A phenylalanine on one of the target's helices lay among leucine, valine and alanine side chains, in a site that also held several acidic residues. The target was an ABM domain-containing protein, and its partner was a helical minibinder of 94 residues. All structures and binding effects described here were computed, not measured.

Target sequence: MSYCAEIVRFTLADSDVDTFLARRQDAIKEVKAAHPKLWSVPMCSRRADGRWVDVWIYETEEAAKTANADAANLPKFLAMVELLDNLDIEATHMPAGAVSPL

Starting binder: SPEEIAVKTLLELFREFVKKNPKEREQILEAAEKALSGEISGDEGKKQVIEILDKANKAGRVVAYMFKSAVEVFGVDPLDLLQEMKNVALNPDN

Predicted starting complex, target first:
């Protein structure tokens, strides 16, 4: 099978950026511990228009679905989500050949 | 199944939200009824409900995330979710 890359877009108040980044580090650790098939969280960037893009990659589509279904049991993840407005999630298919070392 | 768990979780969190947020409960009921009647599309109904949730408070943002995830990750029909959410909002103690 191929990886599932969830492309997450949102807006975030400038005053919340440092808090968000700290909560995101905790959320990544929490999700990885509960869902070991979280494969990579390679980027989180703010676009020129001010919206943010965050990418979370799971080993499989099933792993992504399992992690998302479990979200209510992940208090650090929920604490991160509480800061985000206008959140959009796009689940994408990432074939193994698209993985690169850099 | 992960889809069934995600929907159950959404509805449980939404139930607690509407118990504590009667203004938003009424706004969400109105938007859901418009979508279910066909006055607006299911996607537009979803968008309106998410906006109400996002702007309400921290609990609302979490419910909005669960709604978006159910649709975007699991492919659940927004109208089916709006029907279930309407049922919860009408009788939050049941």
């Amino acid at each position: 099978m191929s990886y599932c890359a969830e492309i997450v877009r949102f807006t975030l108040a400038d005053s919340d950026v440092d808090t968000f980044l700290a909560r995101r580090q905790d959320a990544i650790k929490e999700v990885k511990a509960a869902h070991p098939k979280l494969w990579s969280v390679p980027m989180c960037s703010r676009r020129a228009d001010g919206r943010w893009v965050d990418v979370w990659i799971y080993e499989t589509e099933e792993a992504a679905k399992t992690a998302n279904a479990d979200a209510a049991n992940l208090p650090k993840f929920l604490a991160m989500v509480e800061l985000l407005d206008n959140l959009d999630i796009e689940a994408t298919h990432m074939p193994a050949g698209a993985v690169s070392p850099l | 199944s992960p889809e069934e768990i995600a929907v159950k979780t959404l509805l449980e969190l939404f139930r607690e939200f509407v118990k504590k947020n009667p203004k938003e409960r009424e706004q969400i009921l109105e938007a859901a009824e418009k979508a279910l009647s066909g006055e607006i599309s299911g996607d537009e109904g979803k968008k309106q409900v998410i906006e109400i949730l996002d702007k309400a408070n921290k609990a609302g943002r979490v419910v909005a995330y669960m709604f978006k995830s159910a649709v975007e990750v699991f492919g659940v029909d927004p109208l089916d979710l709006l029907q279930e959410m309407k049922n919860v909002a009408l009788n939050p103690d049941n």

## Mutant 1: Arg61

Changing arginine 61 to tyrosine, in the binder's fourth helix, left predicted binding about level with the start. Arginine had formed a salt bridge with target Asp85 and a hydrogen bond to the backbone of Glu82. Tyrosine instead bonded to the backbone of target Val81 and Leu84 and lay against Val81 and Glu82. The trade appeared even, and arginine stayed.

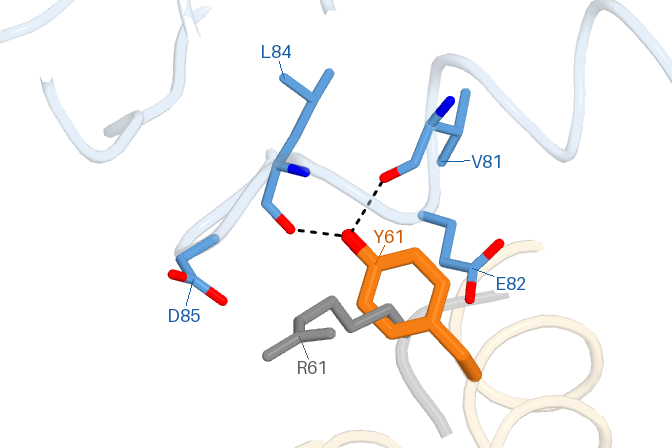
Arginine 61 (gray) to tyrosine (orange), with target Val81, Glu82, Leu84 and Asp85 in blue. Here and below, any dashes link polar atoms that lie close in one sampled model; only those that persist from model to model count as bonds in the text.

## Mutant 2: Tyr65

Tyrosine 65 to arginine, one turn along, brought a predicted loss. The ring had rested among target Phe77, Val81, Leu87 and Ile89, with a hydrogen bond to Asn68. The mutant could not be placed reliably, but a charged group probably suited this hydrophobic patch poorly.

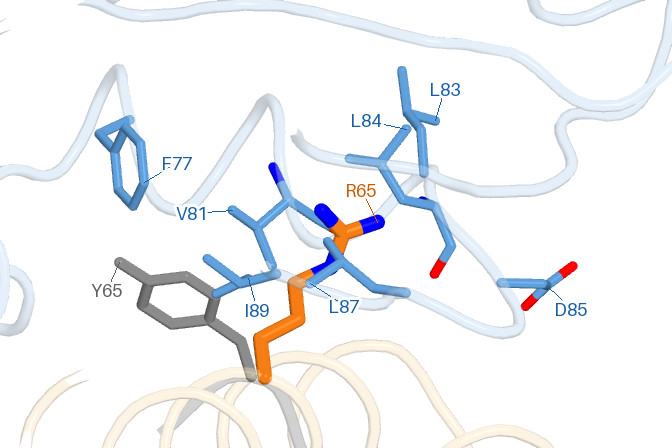
Tyrosine 65 to arginine, overlaid on the earlier pose, with target Phe77, Val81, Leu87 and Ile89.

## Mutant 3: Phe74

Phenylalanine 74 to histidine, also in helix 4, made little predicted difference and was set aside. Phenylalanine had touched target Lys65 and Asn68. Histidine kept only Lys65 but added a hydrogen bond to its backbone, which may have offset the lost packing.

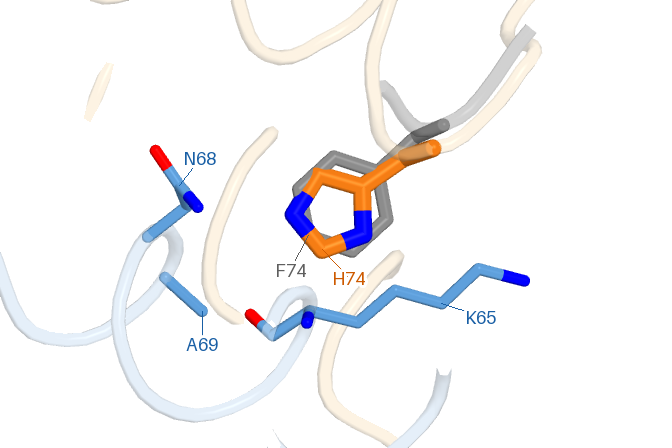
Phenylalanine 74 to histidine, beside target Lys65, Asn68 and Ala69.

## Mutant 4: Pro2

Proline 2 to leucine, at the start of helix 1, produced a large predicted gain and was carried forward. Proline had met only target Lys65, whereas leucine also reached Thr66. Binder Ile5, Ala6 and Thr9 lost their contacts, while binder Met66 picked up target Ala72. The longer, more flexible side chain may have let the binder settle better against the target helix.

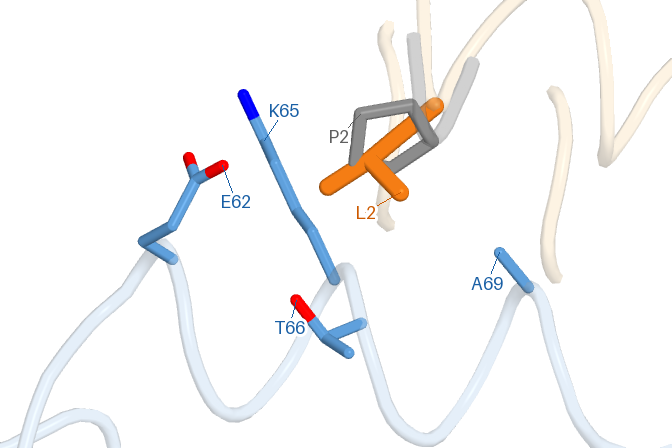
Proline 2 to leucine, with target Glu62, Lys65, Thr66 and Ala69.

## Mutant 5: Pro92

Proline 92 to valine was predicted to be neutral against the best design so far, which now carried Leu2. Neither residue at this loop position made lasting contact with the target, and proline was retained.

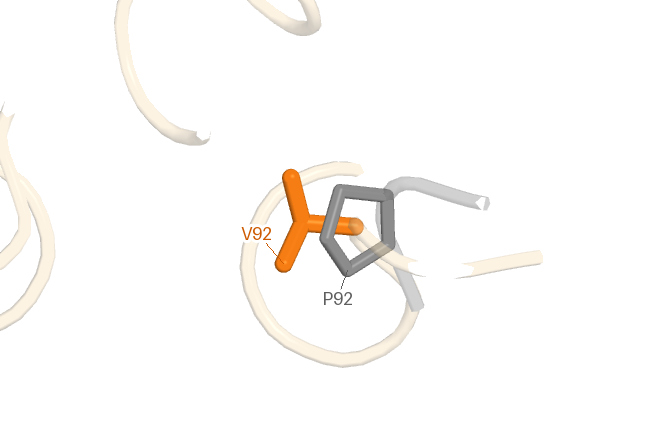
Proline 92 to valine, with no target residue near enough to show.

## Mutant 6: Lys58

A predicted loss followed the change of lysine 58 to arginine in helix 4. Both side chains leaned on target Glu82, but arginine also approached target Arg23. Repulsion between the positive charges was a plausible cause, although binder Tyr65 and Met66 also lost touch with target Ala71.

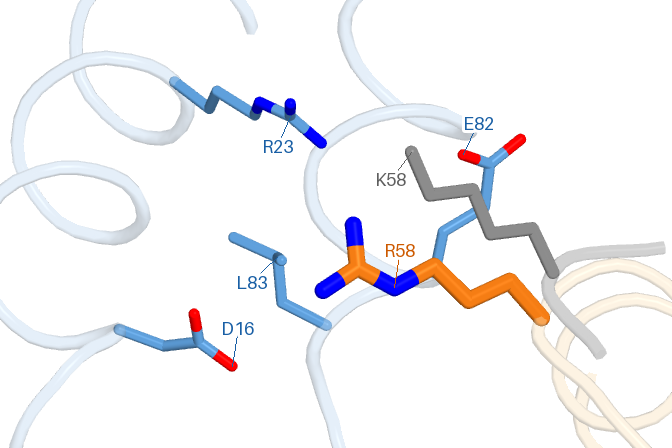
Lysine 58 to arginine, near target Asp16, Arg23, Glu82 and Leu83.

## Mutant 7: Met66

Methionine 66 to tyrosine, in helix 4, caused a large predicted loss. Methionine had covered target Ala71 and Ala72. No dependable arrangement emerged for the mutant, so the cause remained uncertain; one possibility was the cost of burying a hydroxyl against nonpolar alanines.

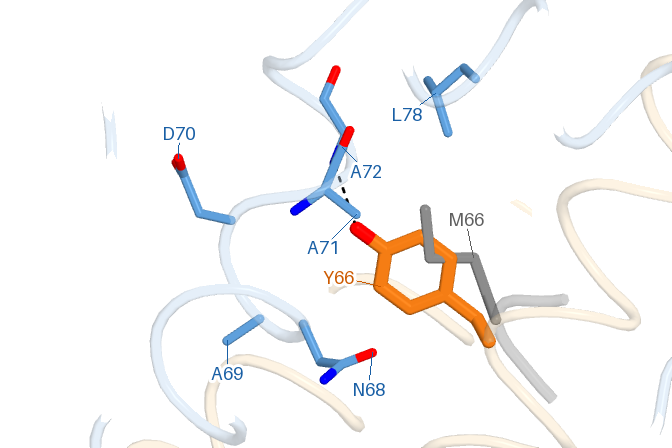
Methionine 66 to tyrosine, with target Asn68, Ala71, Ala72 and Leu78.

## Mutant 8: Tyr65

Tyrosine 65 to phenylalanine gave a predicted gain and joined Leu2 in the best design so far. Removing the hydroxyl sacrificed the hydrogen bond to target Asn68, but the ring kept Ala71, Phe77, Val81 and Ile89 and regained Leu87. A wholly nonpolar ring apparently suited this patch well enough to outweigh the lost bond.

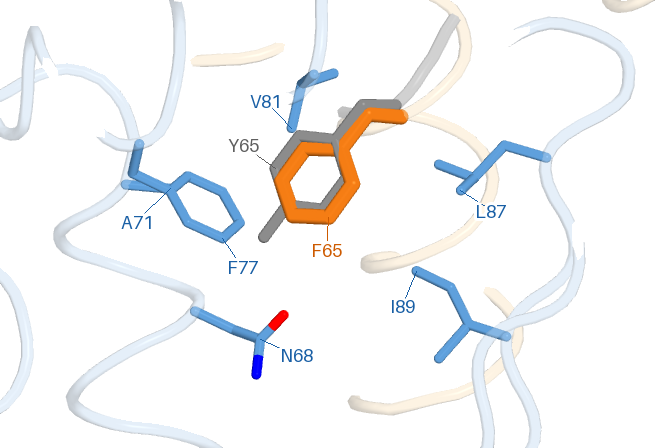
Tyrosine 65 to phenylalanine, among target Asn68, Ala71, Phe77, Val81, Leu87 and Ile89.

## Mutant 9: Phe74

Phenylalanine 74 to leucine left predicted binding essentially unchanged and was not adopted. The ring by now spanned target Lys65, Asn68 and Ala69, while leucine touched only Lys65. This suggested that a bulky aliphatic group could stand in for the aromatic one.

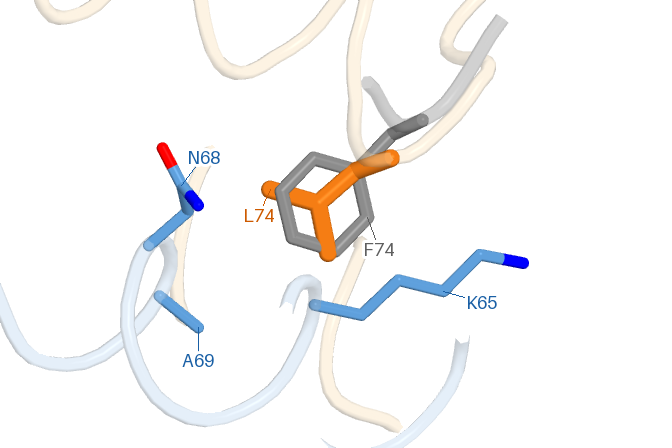
Phenylalanine 74 to leucine, beside target Lys65, Asn68 and Ala69.

## Mutant 10: Leu81

Leucine 81 to valine, in the binder's fifth helix, led to a predicted loss. Neither residue held a steady contact with the target, yet binder Phe65 lost target Ala71, and Met66 lost both Ala71 and Ala72. The shorter side chain may have given helix 4 less support from within the binder.

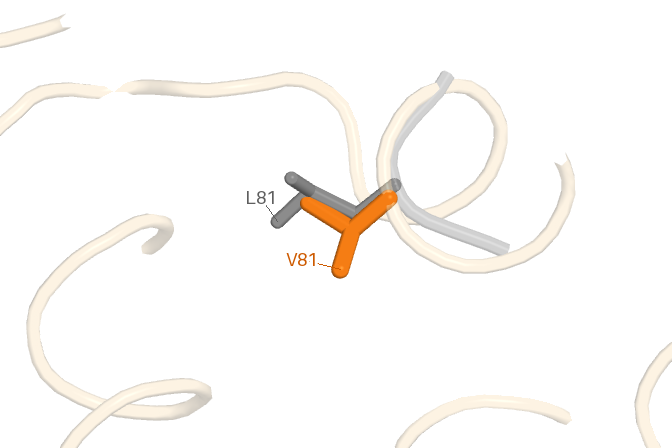
Leucine 81 to valine, with no target residue close enough to draw.

## Mutant 11: Phe74

Phenylalanine 74 to lysine resulted in a large predicted loss. The ring had lain across target Lys65, Asn68 and Ala69, whereas the mutant had no trustworthy docked position. Placing a positive charge beside the target's own lysine was probably unfavorable.

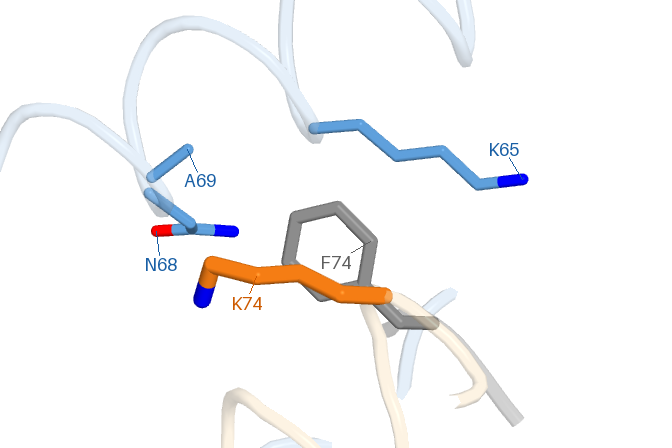
Phenylalanine 74 to lysine, with target Lys65, Asn68 and Ala69.

## Mutant 12: Phe74

For phenylalanine 74 to threonine, the predicted loss was again large. Threonine only grazed target Lys65 and did not reach Asn68 or Ala69, and contacts shifted elsewhere, with binder Leu2 leaving target Ala69. Since histidine and leucine had been tolerated, threonine was probably too short.

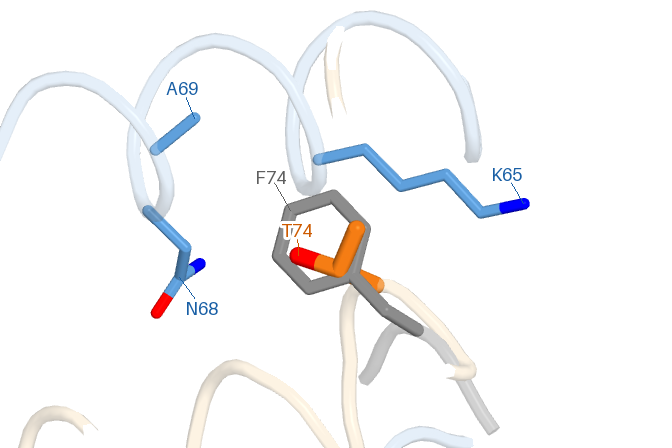
Phenylalanine 74 to threonine, near target Lys65, Asn68 and Ala69.

## Mutant 13: Glu72

Glutamate 72 to valine, in helix 4, gave a predicted loss. Valine preserved the contact with target Ile89 and added Glu90, so local packing did not explain the result. Farther away, binder Asp54 lost a hydrogen bond to the backbone of target Asn86, and binder Met66 left both alanines.

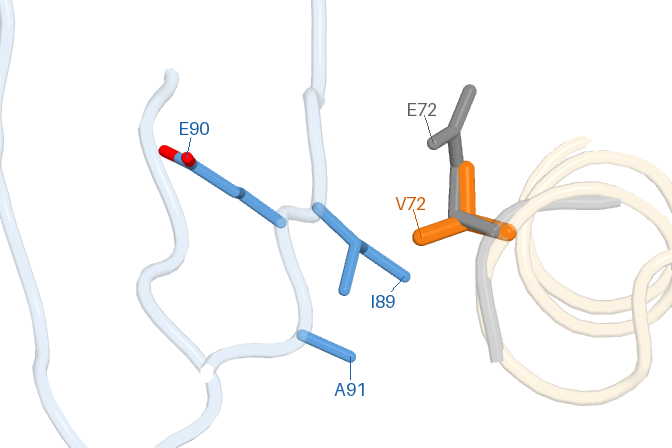
Glutamate 72 to valine, with target Ile89, Glu90 and Ala91.

## Mutant 14: Glu72

Glutamate 72 to tryptophan brought a large predicted loss. Despite its size, tryptophan touched only target Ile89, as glutamate had. Binder Asp54 again lost its hydrogen bond, and Leu2 and Met66 gave up some packing. Both hydrophobic replacements may have disturbed the seating of the binder as a whole.

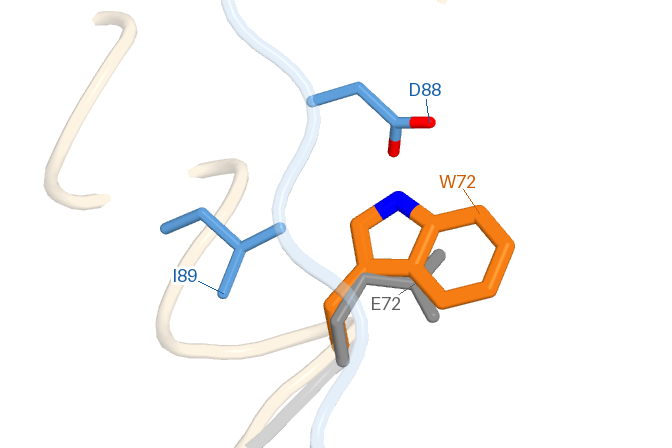
Glutamate 72 to tryptophan, beside target Asp88 and Ile89.

## Mutant 15: Met66

Methionine 66 to phenylalanine yielded a predicted gain and was kept. The ring held target Ala71 and Ala72 and extended to Leu78, probably burying more nonpolar surface. Tyrosine's earlier result therefore pointed to its hydroxyl more than its ring, although that mutant had also carried Tyr65.

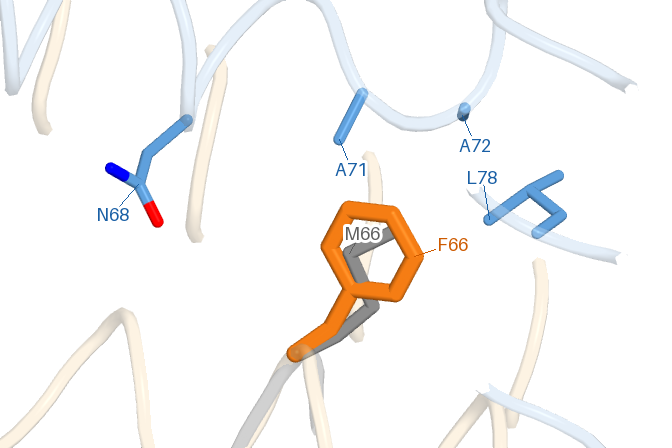
Methionine 66 to phenylalanine, with target Asn68, Ala71, Ala72 and Leu78.

## Mutant 16: Asp54

Aspartate 54 to serine, in helix 3, produced a predicted gain and entered the best design so far. Aspartate had bonded to the backbone of target Asn86 while sitting close to the negative charge of target Asp85. Serine kept the bond without the charge, which likely relieved repulsion. Binder Arg61 also gained contact with target Leu84.

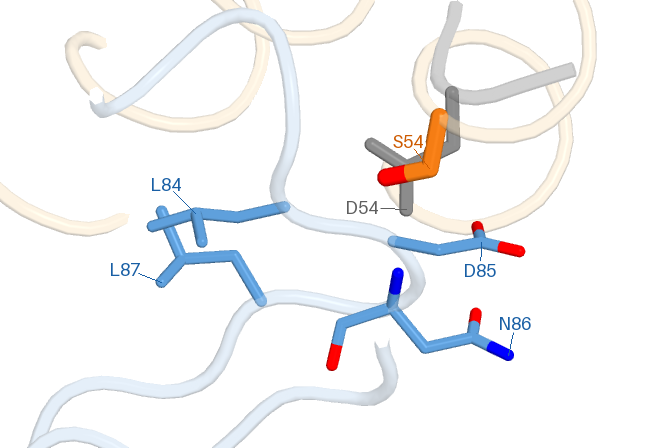
Aspartate 54 to serine, near target Leu84, Asp85, Asn86 and Leu87.

## Mutant 17: Lys68

With lysine 68 to isoleucine, in helix 4, came a predicted gain, and the change was retained. Lysine had lain along target Asp88 and Ile89 and formed a salt bridge with Asp88. Isoleucine gave up the bridge but touched both residues and Leu87 as well, while binder Arg61 lost target Leu84. Salt bridges exposed to water often contribute little, so the added hydrophobic packing may have been worth more.

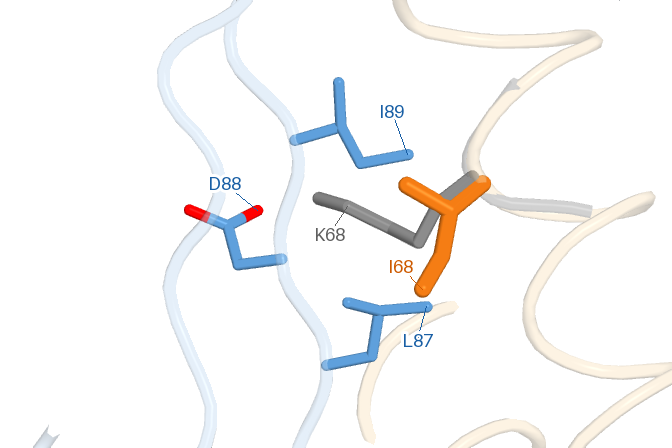
Lysine 68 to isoleucine, beside target Leu87, Asp88 and Ile89.

## What the predictions favored

The best design overall combined Leu2, Ser54, Phe65, Phe66 and Ile68. It showed a large predicted gain over the start, and its interface was modelled with confidence.

Final binder: SLEEIAVKTLLELFREFVKKNPKEREQILEAAEKALSGEISGDEGKKQVIEILSKANKAGRVVAFFFISAVEVFGVDPLDLLQEMKNVALNPDN

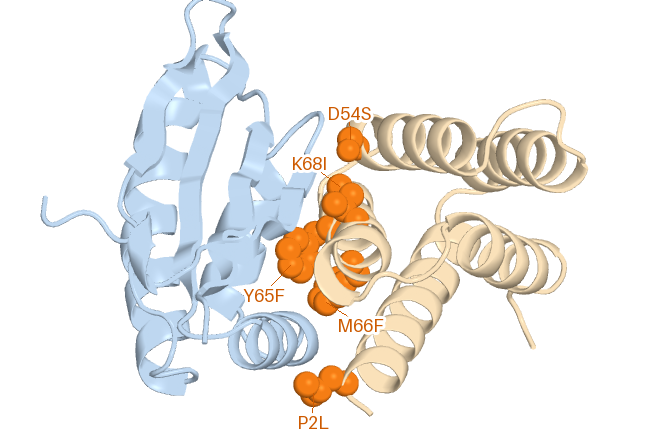
The final complex, with the target pale blue, the binder pale orange and side chains that differ from the start as orange spheres.

Helix 4 carried most of the interface, and the predictions favored nonpolar side chains at its center: phenylalanine at 65 for the patch around target Phe77, phenylalanine at 66 for target Ala71, Ala72 and Leu78, and isoleucine at 68 for target Leu87 to Ile89. The target helix around Lys65 was best served by binder Leu2 and a bulky, uncharged residue at 74, where phenylalanine, leucine and histidine fared alike.

Around this center, the predictions favored a neutral hydrogen-bonding serine at 54, lysine over arginine at 58, and glutamate over valine or tryptophan at 72. Arginine or tyrosine at 61 could bond to the target backbone, and Ser69 and Val73, both in contact with target Asn68, were never varied. The changes to avoid were a positive charge at 65 or 74, tyrosine at 66, a short side chain at 74, and trimming binder Leu81, which seemed to matter without steadily touching the target.